# Side-chain swaps in a nanobody against a DUF2171 protein

The target is a DUF2171 domain-containing protein from Myxococcota, and the sequence used here may cover just one domain of it.

Target sequence: MAFHVQVGDQLFLEEGGEEIGAVRKVANDHLVVYVEAAGDFVVPGPWVRAAHDGKVVLDPAKVDASFLAAAAGAHERESEEAHRGEA

Starting nanobody (VHH): QVQLQESGGGLVQAGGSLRLSCTTSGFTSSIIALSWFRQAPGEEREFVGAITTASGSTDYADSVKGRFTISRDNAKNTFYLQMNSLKTEDTAVYYCAAIDIRKIGSSEGGDYWGQGTQVTVSS

This is the structural model for those sequences.
Amino acid sequence: MAFHVQVGDQLFLEEGGEEIGAVRKVANDHLVVYVEAAGDFVVPGPWVRAAHDGKVVLDPAKVDASFLAAAAGAHERESEEAHRGEA
Amino acid sequence: QVQLQESGGGLVQAGGSLRLSCTTSGFTSSIIALSWFRQAPGEEREFVGAITTASGSTDYADSVKGRFTISRDNAKNTFYLQMNSLKTEDTAVYYCAAIDIRKIGSSEGGDYWGQGTQVTVSS
């Protein structure tokens, strides 16, 4: 399957969902993506369900459970860091 | 309404085993994974492992890999954390959390949490 993915495309786990990060690098058989407050991850091509309109949508049935856990907690970690960093 | 309740915690000697349960209710198709975390006094919450609801694929933190196993019983709406070869370092409050794909990335956060169950491993 061929997907037209570019650096900077928004990353999603479901159509119409919230952006969880962005594409940082596009390679032949994988992407490197940034997940908010969780850092960079390698996304194998098979995890990609769709790519259109500057968006990459992953297939949550194929994504590793640890990736899902990281994505789920990203916003909470940002809030904790901001709270600790006040001063 | 998504609800989670942990149980099965207690006191166990090092080298022993314990099985925790996470009884769930109100899961919809948007709940795509169940995770376990733990927190010892004075420390940050630590990821233990997770299981996907569709395929049952599991991932674990390096500190527990090979010793802990996550499983589920769909008929009982329950997920389990089997803990073997326990060490004093495993002493913590253990939490289960349900991951909601519709809320991942939102300001509300992408997970629901239980209240926790205490595990104490004595030497």

The site centres on an alanine-rich helical stretch of the target, comprising A65, S66, L68, A69, A71 and A72. Nearby are the nonpolar L13, I20 and P60, the acidic E14, E18 and D64, and a segment running from A74 to R77. Numbering is sequential along each chain and follows no antibody scheme.

The starting binder covers the helix with I32 and A33 from CDR1, F47 from the framework, and A50, T52 and D59 from CDR2. Its CDR3 adds nonpolar packing through I99, I101 and I104, and backbone hydrogen bonds through S107 and G110.

All structures and binding effects described here are computed, not measured. Each mutant is compared with the parent sequence, meaning the best design up to that point, and every swap is in the binder.

## 1. I51M

I51M leaves predicted binding about the same, so the parent sequence stays. Isoleucine and methionine at this CDR2 position both only graze target A65, which probably gives the change in shape little to act on.

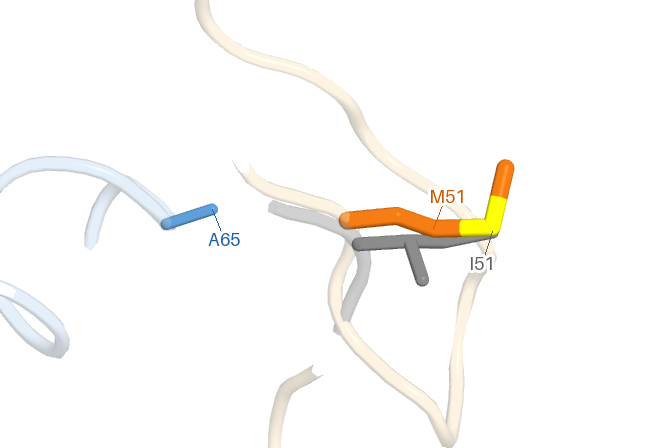
The I51M swap beside target A65, with the old side chain in gray, the new one in orange and the target in blue. The close-ups each come from a single predicted structure, whose polar contacts are dashed; the description keeps to bonds found in a majority of the models.

## 2. D111H

With D111H, the modelled interface improves, and the mutant becomes the parent sequence. The CDR3 aspartate only brushes target G73 and A72, whereas histidine packs against target A72 and E76 and hydrogen-bonds to E76. The backbone of binder G105 also gains a hydrogen bond to target H75. The benefit may come from these contacts or from removing a negative charge near a glutamate.

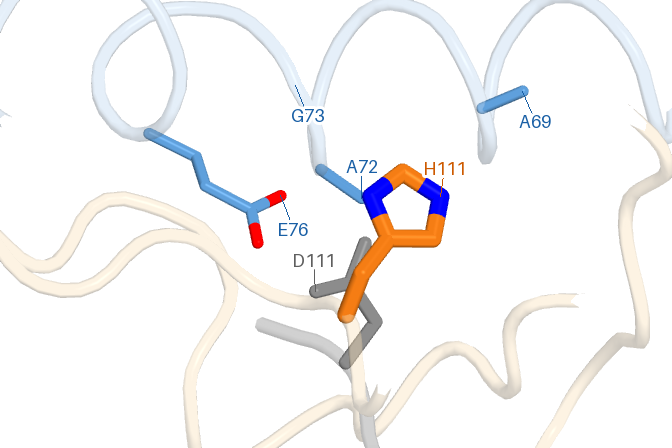
D111H with target A69, A72, G73 and E76.

## 3. S107L/G110L

The S107L/G110L mutant ranks far lower and is dropped. In the parent sequence, the backbone of binder S107 hydrogen-bonds to target S79, and that of binder G110 to the backbone of target A72. The mutant cannot be placed reliably on the target. The leucines may disturb the course of CDR3, but their separate effects are unresolved.

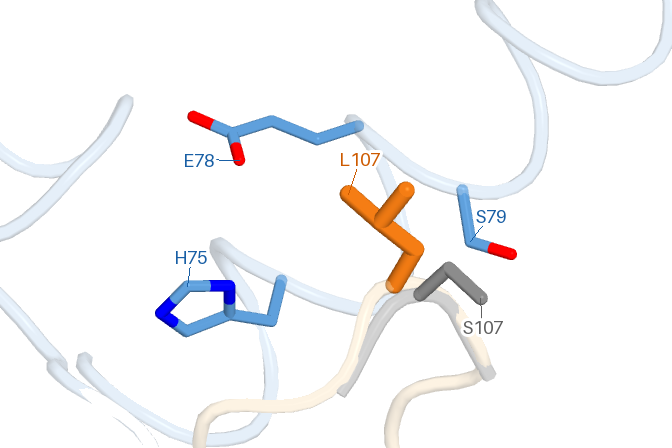
S107L with target H75, E78 and S79.

## 4. S106T/E108D

S106T/E108D makes little difference to the ranking and is not kept. Binder residue 106 skims target E18 and H75 either way, with threonine also grazing A74. Both acids at binder 108 scarcely reach target E76. Conservative swaps seem to matter little on this loose edge.

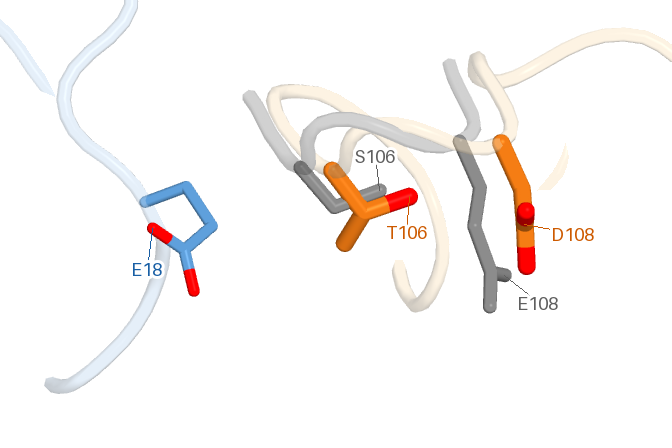
S106T/E108D with target E18.

## 5. I101K/S106Q

Predicted binding is weaker for I101K/S106Q, and the parent sequence stands. Binder I101 rests against target L13, E14 and P60, while lysine keeps only a glancing contact with E14 and forms no salt bridge. Glutamine at binder 106 stays as peripheral as serine. Lost nonpolar packing at 101 is the likelier cause, though neither swap is tested alone.

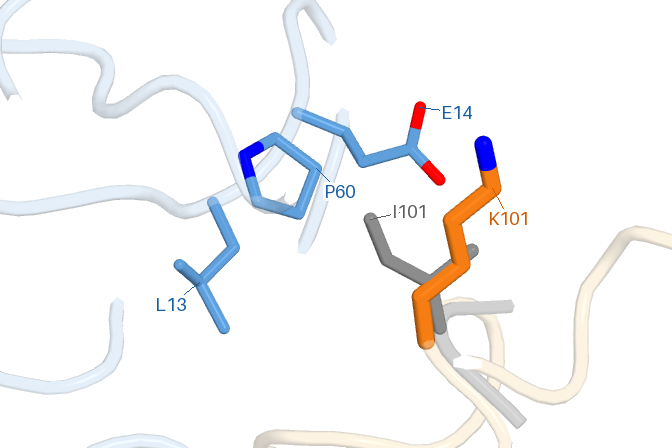
I101K with target L13, E14 and P60.

## 6. D59H/G105Y

The modelled interface deteriorates sharply with D59H/G105Y, so both swaps are discarded. Binder D59 packs against target A65 and S66 and hydrogen-bonds to their backbone and to the S66 side chain. Aspartate suits the exposed amides at the start of a helix, which may offset having target D64 close by. Binder G105 bonds to target H75 through its backbone. The mutant has no dependable pose, and either losing the carboxylate or adding a ring to CDR3 could be responsible.

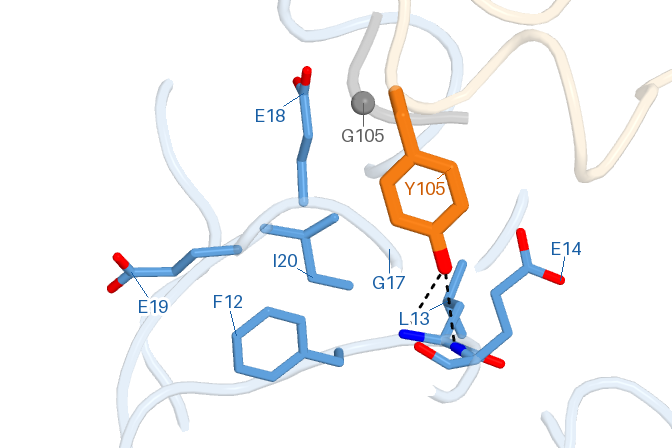
G105Y with nearby target residues, including L13, E14, E18 and I20.

## 7. I104W

I104W ranks far below the parent sequence and is rejected. The CDR3 isoleucine sits against target L13, A71 and A72, and with tryptophan no trustworthy complex emerges. Since both side chains are hydrophobic, the likely problem is the size and shape of the indole ring.

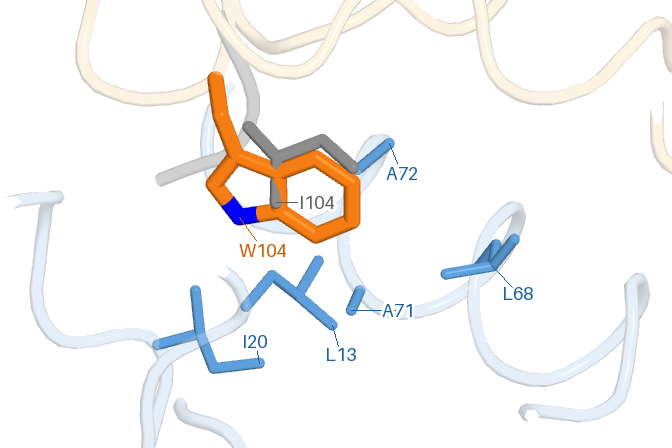
I104W with target L13, I20, L68, A71 and A72.

## 8. G110I

G110I makes predicted binding much weaker and is not carried forward. Glycine lets the binder's main chain hydrogen-bond to that of target A72. A β-branched side chain may obstruct this close approach or strain the loop, but the mutant's placement is too uncertain to tell.

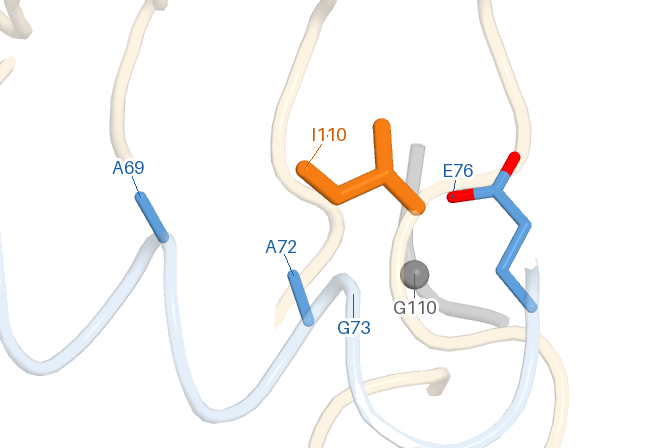
G110I laid onto the parent sequence's pose, with target A69, A72, G73 and E76.

## 9. I101V

The I101V mutant ranks about level with the parent sequence, which is retained. Valine loses the isoleucine's contact with target L13 but still packs against target E14 and P60. A smaller branched, nonpolar side chain appears to be enough here.

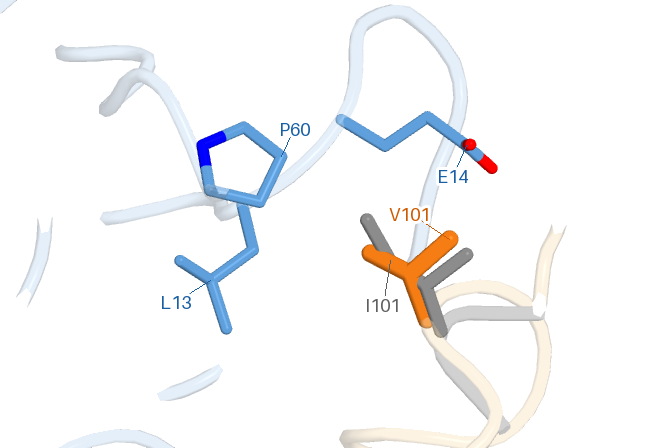
I101V with target L13, E14 and P60.

## 10. S57A

With S57A, the modelled interface is essentially unchanged, and the swap is left out. Serine and alanine at this CDR2 position both make only marginal contact with target A65, suggesting that the hydroxyl contributes little in this pose.

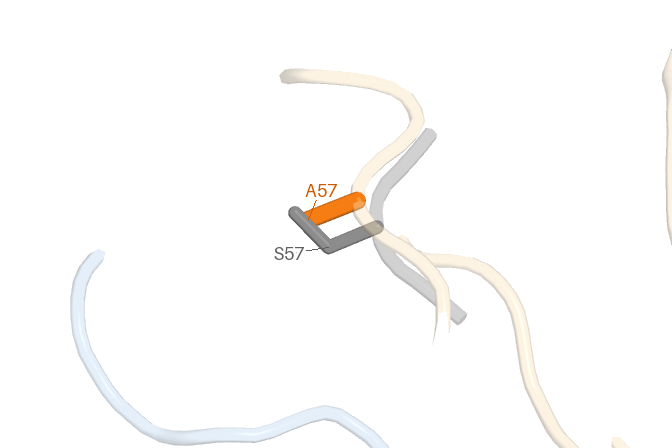
S57A, with no target residue near enough to be drawn.

## 11. I51W/H111Q

I51W/H111Q ranks lower and is set aside. Glutamine at binder 111 keeps the packing against target A72 but loses histidine's packing and hydrogen bond with target E76. Tryptophan at binder 51 still only grazes target A65, while binder A54 gains contact with target A61. The cost could lie in the change at 111 or in fitting a large ring into CDR2.

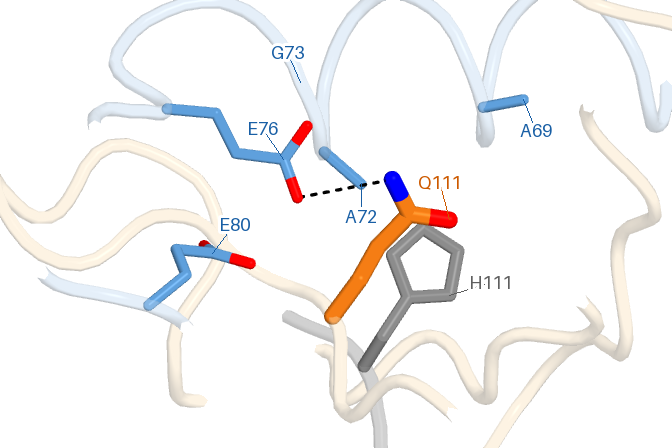
H111Q with target A69, A72, G73, E76 and E80.

## 12. G109S

The modelled interface deteriorates with G109S, so glycine stays. Where glycine lightly touches target A72 and E76, serine packs against E76 and hydrogen-bonds to it. However, binder G105 loses its backbone bond to target H75. A local gain may therefore come at the expense of the fit elsewhere in CDR3.

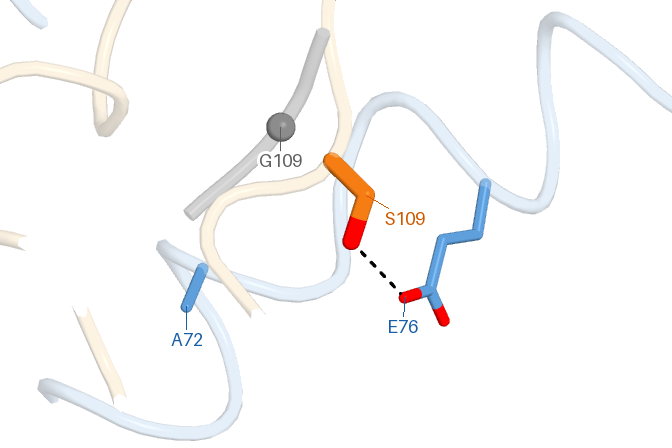
G109S with target A72 and E76.

## 13. I99V

I99V has no appreciable effect on predicted binding and is not adopted. The CDR3 isoleucine spans target L68, A69 and A72, whereas valine reaches only A72. Binder A33 picks up packing against target L68, which may compensate.

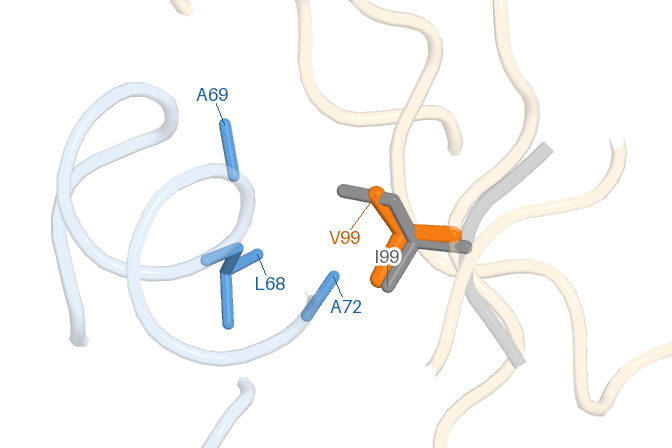
I99V with target L68, A69 and A72.

## 14. I99M/G109W

For I99M/G109W, predicted binding is weaker, and neither swap is kept. Methionine holds on to target L68 and A72 but loses A69, while tryptophan turns a faint contact with target A72 into packing.

The binder also shifts. Its A54 meets target A61, and its S57 packs against target D64 and bonds to the A65 backbone. Its D59 moves clear of the like charge on target D64, but its F47 and A50 lose target S66 and A65, respectively. The looser hold on the helix may outweigh the gains, though the contacts alone do not settle this.

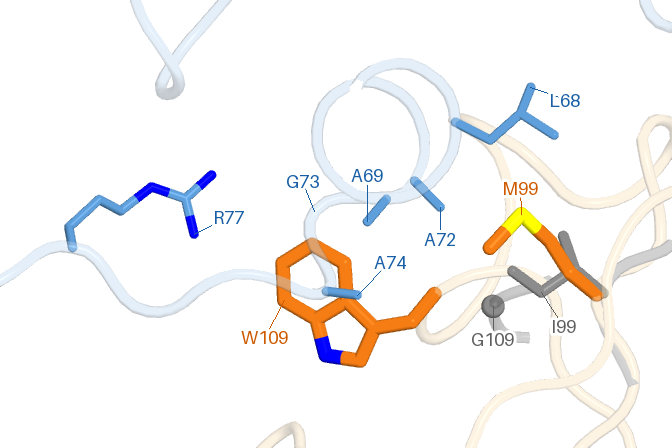
I99M/G109W with target L68, A69, A72, G73, A74 and R77, the old binder laid onto the new pose.

## 15. G109S/G110L

G109S/G110L ranks about the same as the parent sequence, which stays in place. Serine only brushes target A72, and leucine gives up the backbone bond to A72 without finding a stable contact. Binder F37 and F47 now pack against target A74, and binder A54 against target A61. As in mutant 14, binder F47, A50 and D59 move away from target S66, A65 and D64, respectively.

G109S ranks lower alone, and G110L far lower alongside S107L. Their tolerance together may reflect the new framework contacts, and it shows that the effects of swaps need not add up.

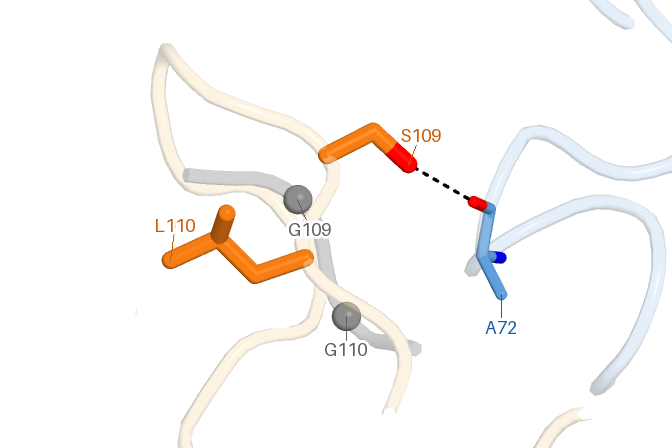
G109S/G110L with target A72, the old binder laid onto the new pose.

## 16. T52N/K103R

T52N/K103R gives stronger predicted binding, and both swaps join D111H in the parent sequence. Threonine at binder 52 packs against target A65, whereas asparagine hydrogen-bonds to the backbone of target P60 and V63. Binder A54 gains packing against target A61, and binder D59 trades packing against target A65 for D64.

Neither lysine nor arginine at binder 103 makes a lasting target contact. An amide pairing with exposed loop backbone is thus the more plausible explanation, although no mutant separates the swaps.

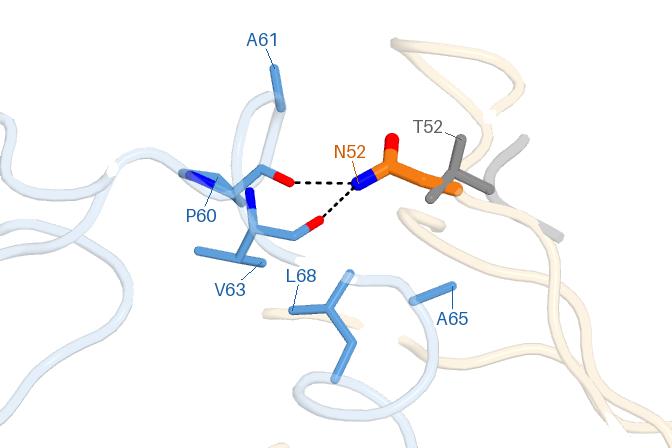
T52N with target P60, A61, V63, A65 and L68.

## 17. D59Y/I104L

The D59Y/I104L mutant ranks far lower and is discarded. Tyrosine replaces the aspartate that bonds to the backbone of target A65 and S66, and leucine alters the branching that fits against target L13, A71 and A72. No reliable pose results. Both positions are also changed in earlier mutants with steep declines, so either swap could be at fault.

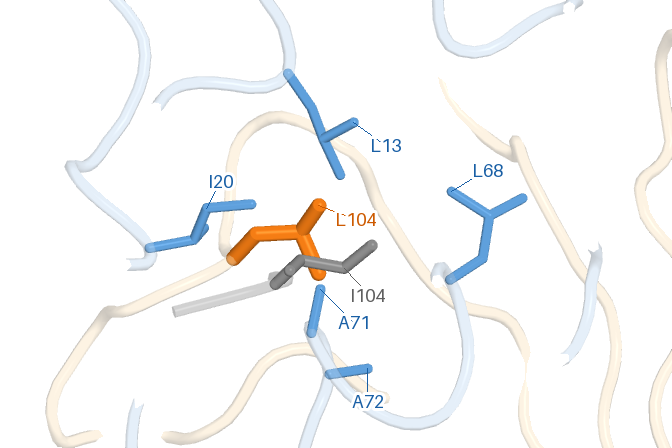
I104L with target L13, I20, L68, A71 and A72.

## 18. I32V/H111A

With I32V/H111A, the modelled interface improves, and both swaps are kept. Valine in CDR1 preserves the isoleucine's packing against target L68. Alanine at binder 111 gives up the hydrogen bond to target E76 and only grazes target A72.

The pose shifts, bringing binder F37 onto target A69 and A74 and binder W113 onto A74, while binder D59 stops packing against target D64. A smaller residue at 111 may let these framework aromatics approach, but the swap at 32 could also contribute. The bond to target E76 is evidently dispensable in this pose.

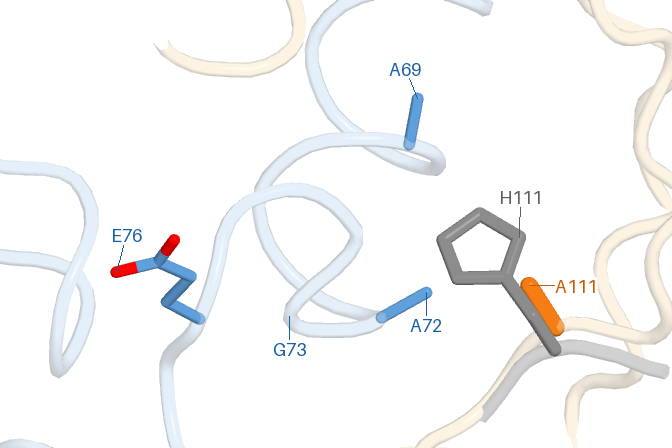
H111A with target A69, A72, G73 and E76.

## The resulting design

The best design overall is mutant 18, which carries I32V/T52N/K103R/D111A relative to the start. It ranks far higher than the starting nanobody, and its interface is predicted with moderate confidence.

Final sequence: QVQLQESGGGLVQAGGSLRLSCTTSGFTSSIVALSWFRQAPGEEREFVGAINTASGSTDYADSVKGRFTISRDNAKNTFYLQMNSLKTEDTAVYYCAAIDIRRIGSSEGGAYWGQGTQVTVSS

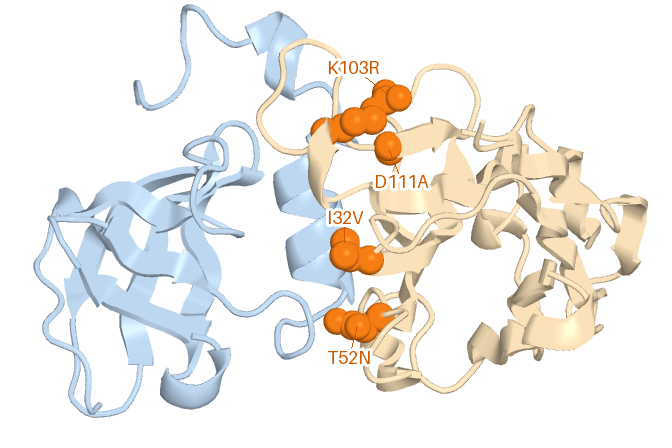
The whole final complex, with the target in pale blue, the binder in pale orange and side chains that differ from the start as orange spheres.

## What this target wants from a binder

The predictions favor nonpolar cover for the target helix and the neighbouring L13 and P60. Binder V32, A33, A50, I99, I101 and I104 supply compact aliphatic side chains, while the framework rings of F37, F47 and W113 cover target S66, A69 and A74. Valine is tolerated at binder 99 or 101.

The favored polar contacts largely address the target's backbone: binder N52 with target P60 and V63, binder D59 with target A65 and S66, and binder G110 with target A72. At binder 111, histidine ranks above aspartate, and alanine paired with V32 ranks higher still. Conservative swaps at binder 51, 57, 106 and 108 change little.

The predictions argue against tryptophan at binder 104, isoleucine at 110 and serine alone at 109. With less certainty, because the swaps come in pairs, they also disfavor lysine at 101 and aromatic replacements for D59. The CDR3 glycines are safest left alone, since no mutant that replaces one improves predicted binding.